Client: My target is the preprotein translocase subunit SecB from Lachnospiraceae: MVSSFQFSNPSLLKLSFALNNGFETEDASQINISLESHVETQPGPEKNSAVVVLNLLIGKKDDSSPFFIEAEEAALFRWNPEKVDAEHSEKLLKQNAPALLLSYLRPTISLITSASPYAAYDIPFMNFTE

The starting nanobody is: QVQLQESGGGLVQAGGSLTLSCAVSGLTSDNAAVGWFRQAPGKEREFVAAIRWSDGSTYYTDSVKGRFTISRDNAKNTVFLQMNSLKPEDTAVYYCAAAQYLLRPYVADPGFYNYWGQGTQVTVSS

Predicted structure:
Amino acid sequence: MVSSFQFSNPSLLKLSFALNNGFETEDASQINISLESHVETQPGPEKNSAVVVLNLLIGKKDDSSPFFIEAEEAALFRWNPEKVDAEHSEKLLKQNAPALLLSYLRPTISLITSASPYAAYDIPFMNFTE
Amino acid sequence: QVQLQESGGGLVQAGGSLTLSCAVSGLTSDNAAVGWFRQAPGKEREFVAAIRWSDGSTYYTDSVKGRFTISRDNAKNTVFLQMNSLKPEDTAVYYCAAAQYLLRPYVADPGFYNYWGQGTQVTVSS
Repeated sequence: MVSSFQFSNPSLLKLSFALNNGFETEDASQINISLESHVETQPGPEKNSAVVVLNLLIGKKDDSSPFFIEAEEAALFRWNPEKVDAEHSEKLLKQNAPALLLSYLRPTISLITSASPYAAYDIPFMNFTE
Repeated sequence: QVQLQESGGGLVQAGGSLTLSCAVSGLTSDNAAVGWFRQAPGKEREFVAAIRWSDGSTYYTDSVKGRFTISRDNAKNTVFLQMNSLKPEDTAVYYCAAAQYLLRPYVADPGFYNYWGQGTQVTVSS
């Protein structure tokens, strides 16, 4: 069944990748990489629409991390106001929309990091419910 | 908060030139954009031109290409619309508008601009 919450025009707004030349590890299979996310919402052209933006920071810009990545994905989200009230739409925009945007970033991050000296980095599950 | 203020409107004869200015504050995203829209009496608001912050890309409606130029100053706090070879059909109220995040397919859609100036009148006489 097709959801009453939909999206269009998923777009990669920013992507940067840099290696940290001084990074050293004793166990390449156990590299811990920090992950930070930020979500912004901007009203869309209709009352029942919004642009949602997910920004990710992966790793650090110093030698504690093998690389640093900033990535940003956005899309326009729409919902059926007859099936989705204001409280429900707020949850969808804060939780489901960022989760969808993350799904577009996962293959991009995996591909870029696979081209590095390290194993491809797969973004873990992220909890947007908090 | 984003604030916009237009200036530079006025009366000009056909074939003449005019420069509109939009003072902009509060745009924080590299994906922001500023656009110019115009509305003639009895008509819907229409897209004129836009500039994106991220790469400085400019966009124009077909009827103004080659005659109008959108630009911004180095401090990114003023956007200009240079209007040359003006025609009577360019007569309208011109609005500056902005968005913090403008997805490229929507650059000409006024619904994606969340901040609007008060408008400045441009009148082109024959």

How does it sit?

Consultant: It has no reliable placement on SecB. All structures and binding effects here are computed predictions, with no experimental measurements behind them. Numbering runs sequentially along each chain, without an antibody scheme.

Client: Does the nanobody mutant Asn31Ser/Pro105Glu bind more tightly than the start?

Consultant: Yes, it is predicted to bind far more tightly, and becomes the current lead. Ser31 in CDR1 hydrogen-bonds to target Glu72, a natural pairing of hydroxyl and carboxylate. Glu105 in CDR3 only grazes target Asn9 and Ser11. The mutations come together, so neither gets sole credit.

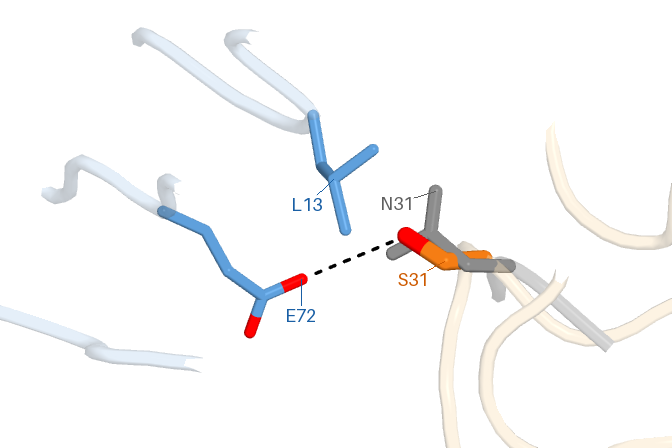
Asn31Ser, with the old side chain gray, the new one orange, and target Leu13 and Glu72 blue. Here and below, any dashes link polar atoms that lie close in one sampled model; the discussion ignores those that don't recur across predictions.

Client: Does Tyr106Ile weaken or strengthen the current lead's association?

Consultant: It greatly weakens predicted binding. Tyr106 in CDR3 only brushes target Ser8 and Leu76, yet with isoleucine the nanobody has no dependable placement. Such light contacts don't explain the loss.

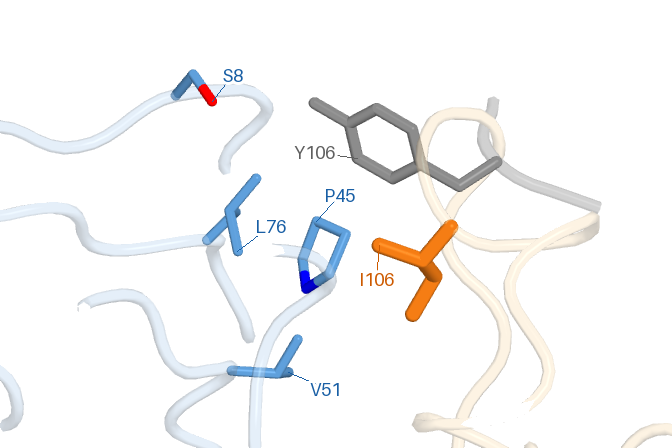
Tyr106Ile beside target Ser8, Pro45, Val51 and Leu76.

Client: True or false: with Ala99Gly, the nanobody no longer binds as well.

Consultant: True, it is expected to bind less well. Ala99 in CDR3 skims target Gln42, whereas glycine makes no lasting contact, and binder Gln100 loses its backbone hydrogen bond to Gln42. Glycine may leave the loop too flexible.

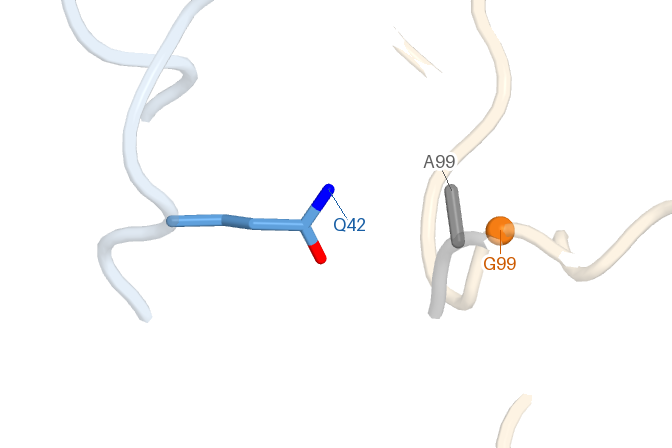
Ala99Gly with target Gln42.

Client: Is binding increased, decreased or unchanged by Tyr101Ile?

Consultant: Decreased, by prediction. Tyr101 in CDR3 rests against target Glu40 and Val53, with a backbone hydrogen bond to Gln42. Isoleucine keeps these and also presses against target Thr41, Gln42 and Val51, so the aromatic ring may matter more than extra neighbors.

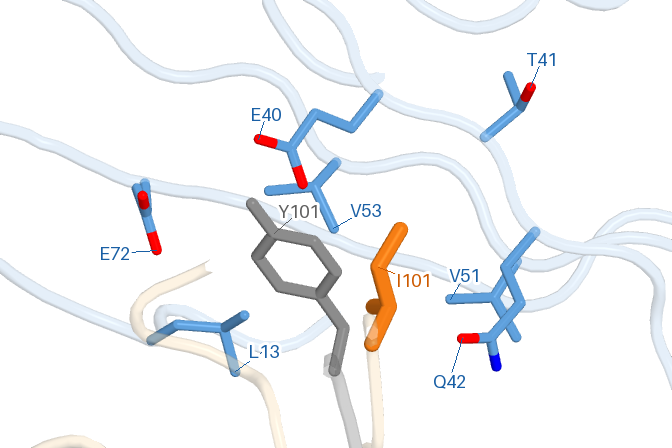
Tyr101Ile among target Glu40, Thr41, Gln42, Val51 and Val53.

Client: Does Gly111Ser bind more tightly than the current lead?

Consultant: No, modelled binding is weaker. Gly111 in CDR3 lightly touches target Gly44 and Pro45, while serine sits against Pro45. Binder Asp30 gains contact with target Lys14, but binder Phe112 loses target Val51. A side chain here may displace the neighboring ring.

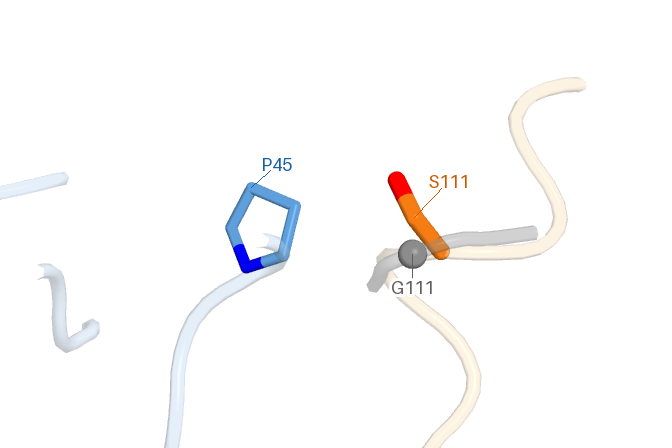
Gly111Ser next to target Pro45.

Client: Does Arg104Pro weaken or strengthen the association?

Consultant: It strengthens it in the prediction, and is carried forward. Arg104 in CDR3 has no consistent partner, whereas proline lies against target Leu13. Binder Tyr101 now meets target Glu72, and binder Leu103 meets target Ala74 and Leu76, although Gln100 loses its backbone bond to target Gln42. Proline plausibly stiffens the loop while covering a nonpolar patch.

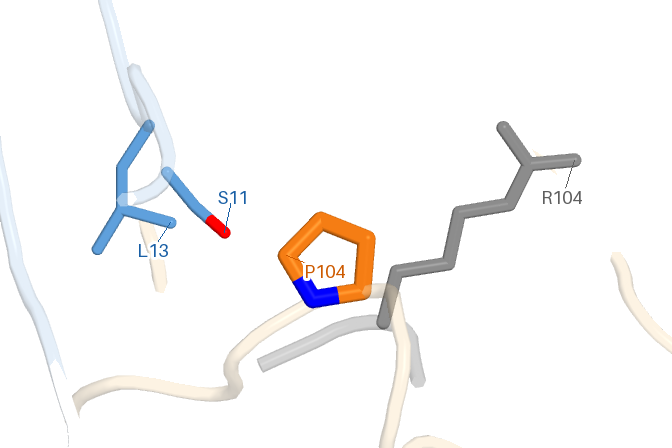
Arg104Pro near target Ser11 and Leu13.

Client: True or false: adding Ala99Val makes binding poorer.

Consultant: False; predicted binding improves, and this becomes the current lead. Valine, like alanine, only grazes target Gln42, and binder Asn114 loses a hydrogen bond to that residue, so contacts don't explain the gain. Since glycine does worse, added bulk may brace the loop's base.

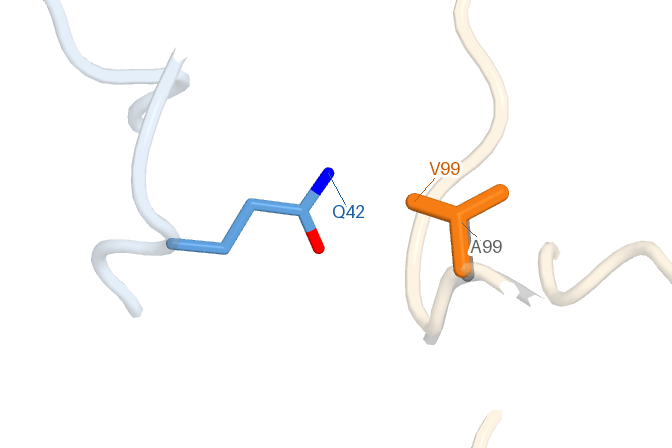
Ala99Val with target Gln42.

Client: How would you classify Asn114Met: increased, decreased or unchanged binding?

Consultant: Decreased, as computed. Asn114 in CDR3 hydrogen-bonds to the backbone of target Pro43. Methionine merely leans on that proline, apparently a poor substitute for the amide's polar bond.

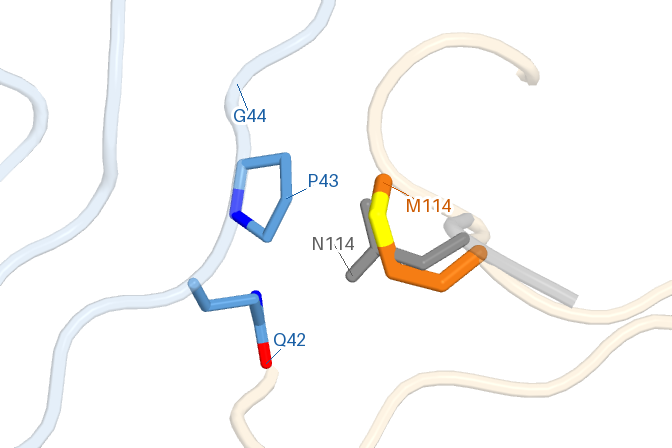
Asn114Met beside target Gln42, Pro43 and Gly44.

Client: Does Leu103Glu/Asn114Asp bind more tightly?

Consultant: No, predicted binding is far weaker, with no reliable placement left. In the current lead, Leu103 nestles among target Val51, Ala74, Ala75 and Leu76, an unwelcoming site for a charge. Aspartate also cannot donate a side-chain hydrogen bond to target Pro43 as Asn114 does. Either mutation, or both, could be responsible.

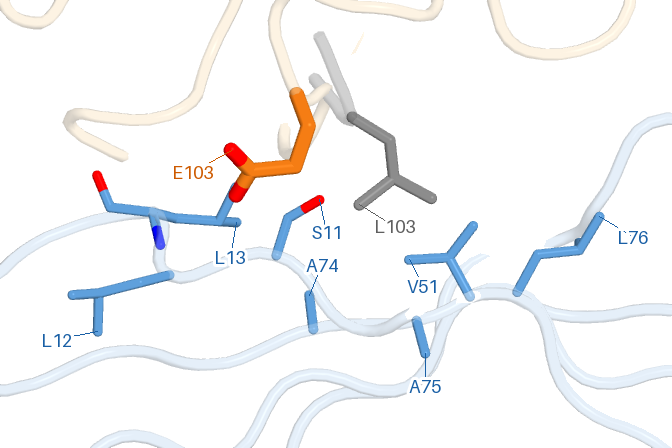
Leu103Glu, overlaid on the earlier design's placement, amid target Val51, Ala74, Ala75 and Leu76.

Client: Does Ser31Gly strengthen or weaken the association?

Consultant: It weakens it sharply in the model. Ser31 touches target Leu13 and hydrogen-bonds to Glu72, while glycine maintains neither contact. This single mutation suggests that the small hydroxyl side chain is an anchor.

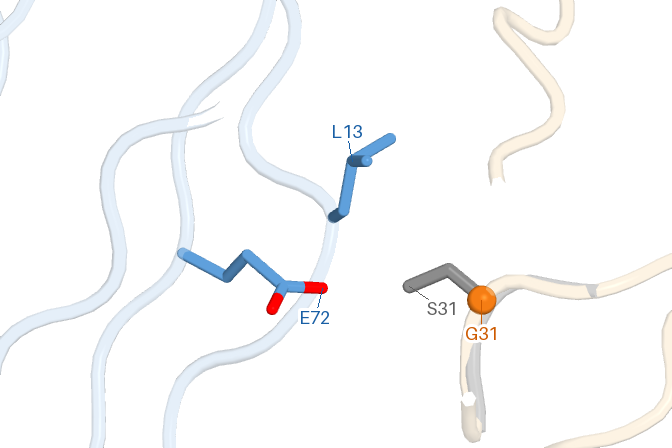
Ser31Gly with target Leu13 and Glu72.

Client: True or false: Phe112Met binds less well than the current lead.

Consultant: False; it is expected to bind about as well, though it isn't kept. Phe112 in CDR3 covers target Pro45, Val51 and Leu76, and methionine retains only Pro45. Binder Glu105 loses its hydrogen bond to target Ser11, but binder Tyr106 settles against target Leu76, perhaps compensating.

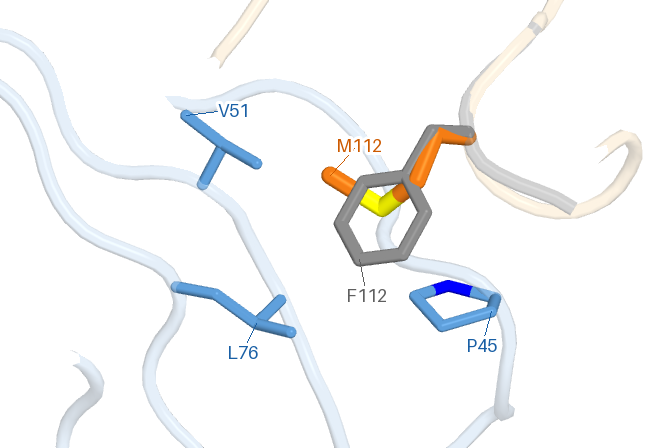
Phe112Met among target Pro45, Val51 and Leu76.

Client: Does Asp30Ser leave binding increased, decreased or unchanged?

Consultant: Essentially unchanged in the prediction, so Asp30 stays. This CDR1 residue forms a salt bridge with target Lys14, which serine scarcely reaches. The bridge seems to add little, perhaps because water competes for both charges.

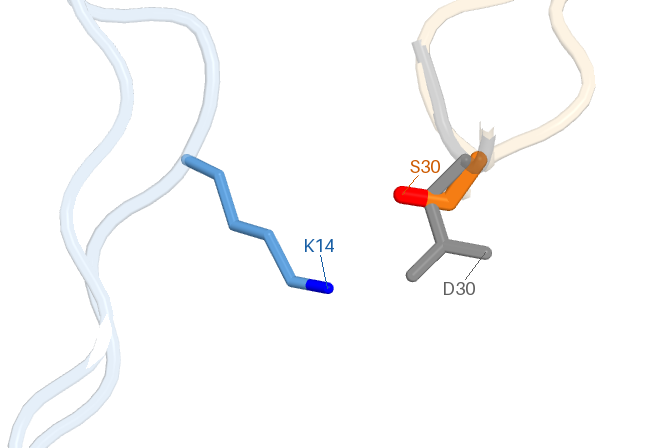
Asp30Ser near target Lys14.

Client: Does Leu103Trp give tighter binding?

Consultant: No, computed binding is weaker. Tryptophan keeps leucine's nonpolar partners and hydrogen-bonds to target Ser11 and the Asn9 backbone, while binder Glu105 also bonds to Asn9. However, binder Ser31 loses target Leu13 and Glu72, and binder Tyr101 loses Glu72 too. The larger ring may shift the nanobody off these anchors.

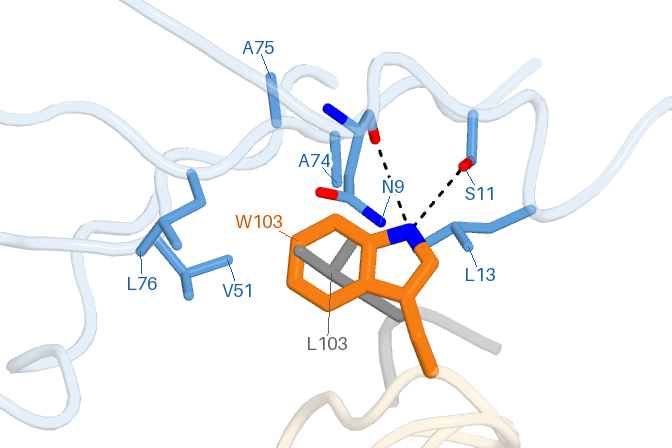
Leu103Trp amid target Asn9, Ser11, Val51, Ala74, Ala75 and Leu76.

Client: Does Leu102Tyr/Gly111Asp weaken or strengthen the association?

Consultant: It is predicted to weaken it greatly. Either residue at binder position 102 just brushes target Leu13. Aspartate sits against target Pro45, which glycine only skims. Binder Leu103, Glu105 and Phe112 lose target Ala75, Ser11 and Pro45 respectively, although Gln100 regains its backbone bond to target Gln42 and Tyr106 meets target Leu76. Crowding at 111 would echo Gly111Ser, but the mutations' effects can't be separated.

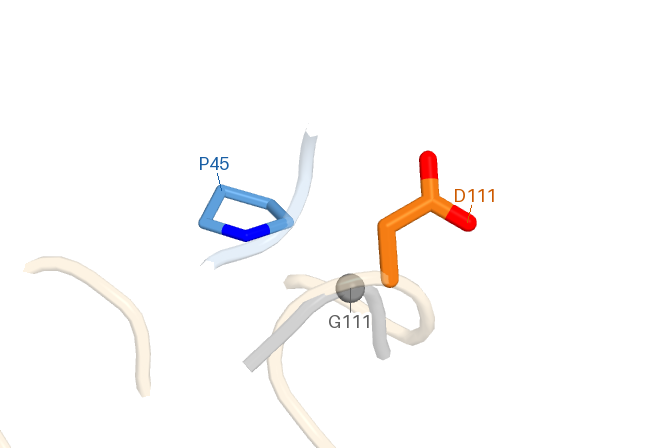
Gly111Asp next to target Pro45.

Client: True or false: with Gln100Thr/Phe112Tyr, binding falls below the current lead's.

Consultant: True, it is modelled to bind less well. Thr100 makes a backbone hydrogen bond to target Gln42, which Gln100 only grazes. Tyr112 keeps target Val51 but loses Pro45 and Leu76, the latter picked up by binder Tyr106. The added hydroxyl at 112 may suit this nonpolar patch poorly, though either mutation could be at fault.

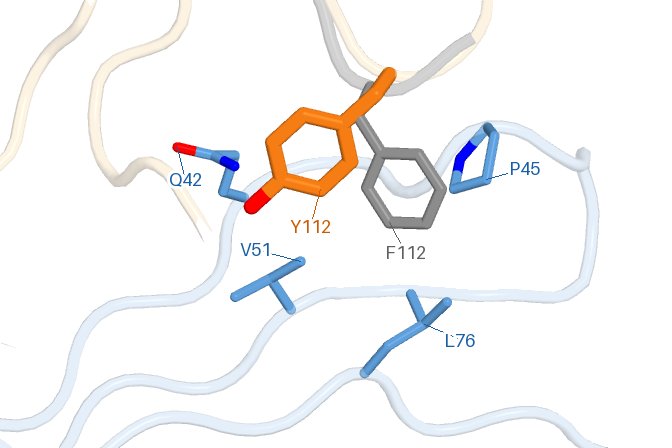
Phe112Tyr with target Gln42, Pro45, Val51 and Leu76.

Client: Which design is best overall?

Consultant: Asn31Ser/Ala99Val/Arg104Pro/Pro105Glu, with a confidently modelled interface and far better predicted binding than the start: QVQLQESGGGLVQAGGSLTLSCAVSGLTSDSAAVGWFRQAPGKEREFVAAIRWSDGSTYYTDSVKGRFTISRDNAKNTVFLQMNSLKPEDTAVYYCAAVQYLLPEYVADPGFYNYWGQGTQVTVSS

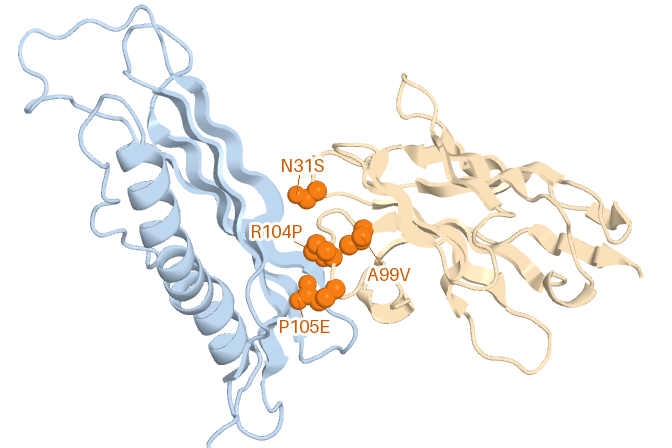
The final complex, with the target pale blue, the binder pale orange, and side chains differing from the start as orange spheres.

Client: What does this target want from a binder?

Consultant: The predictions favor nonpolar coverage of its strands, secured by hydrogen bonds. That means aromatic Tyr101 across target Leu13, Glu40, Gln42, Val53 and Glu72, medium-sized Leu103 over target Val51 and Ala74 to Leu76, and phenylalanine or methionine at 112 against target Pro45. Ser31 and Asn114 supply hydrogen bonds to target Glu72 and the Pro43 backbone, respectively.

They also favor binder Val99, Pro104, Tyr106 and Gly111, possibly for loop shape, while the Asp30 salt bridge looks optional. They argue against glycine at 31 or 99, isoleucine at 101 or 106, tryptophan and probably charge at 103, a side chain at 111, and methionine at 114.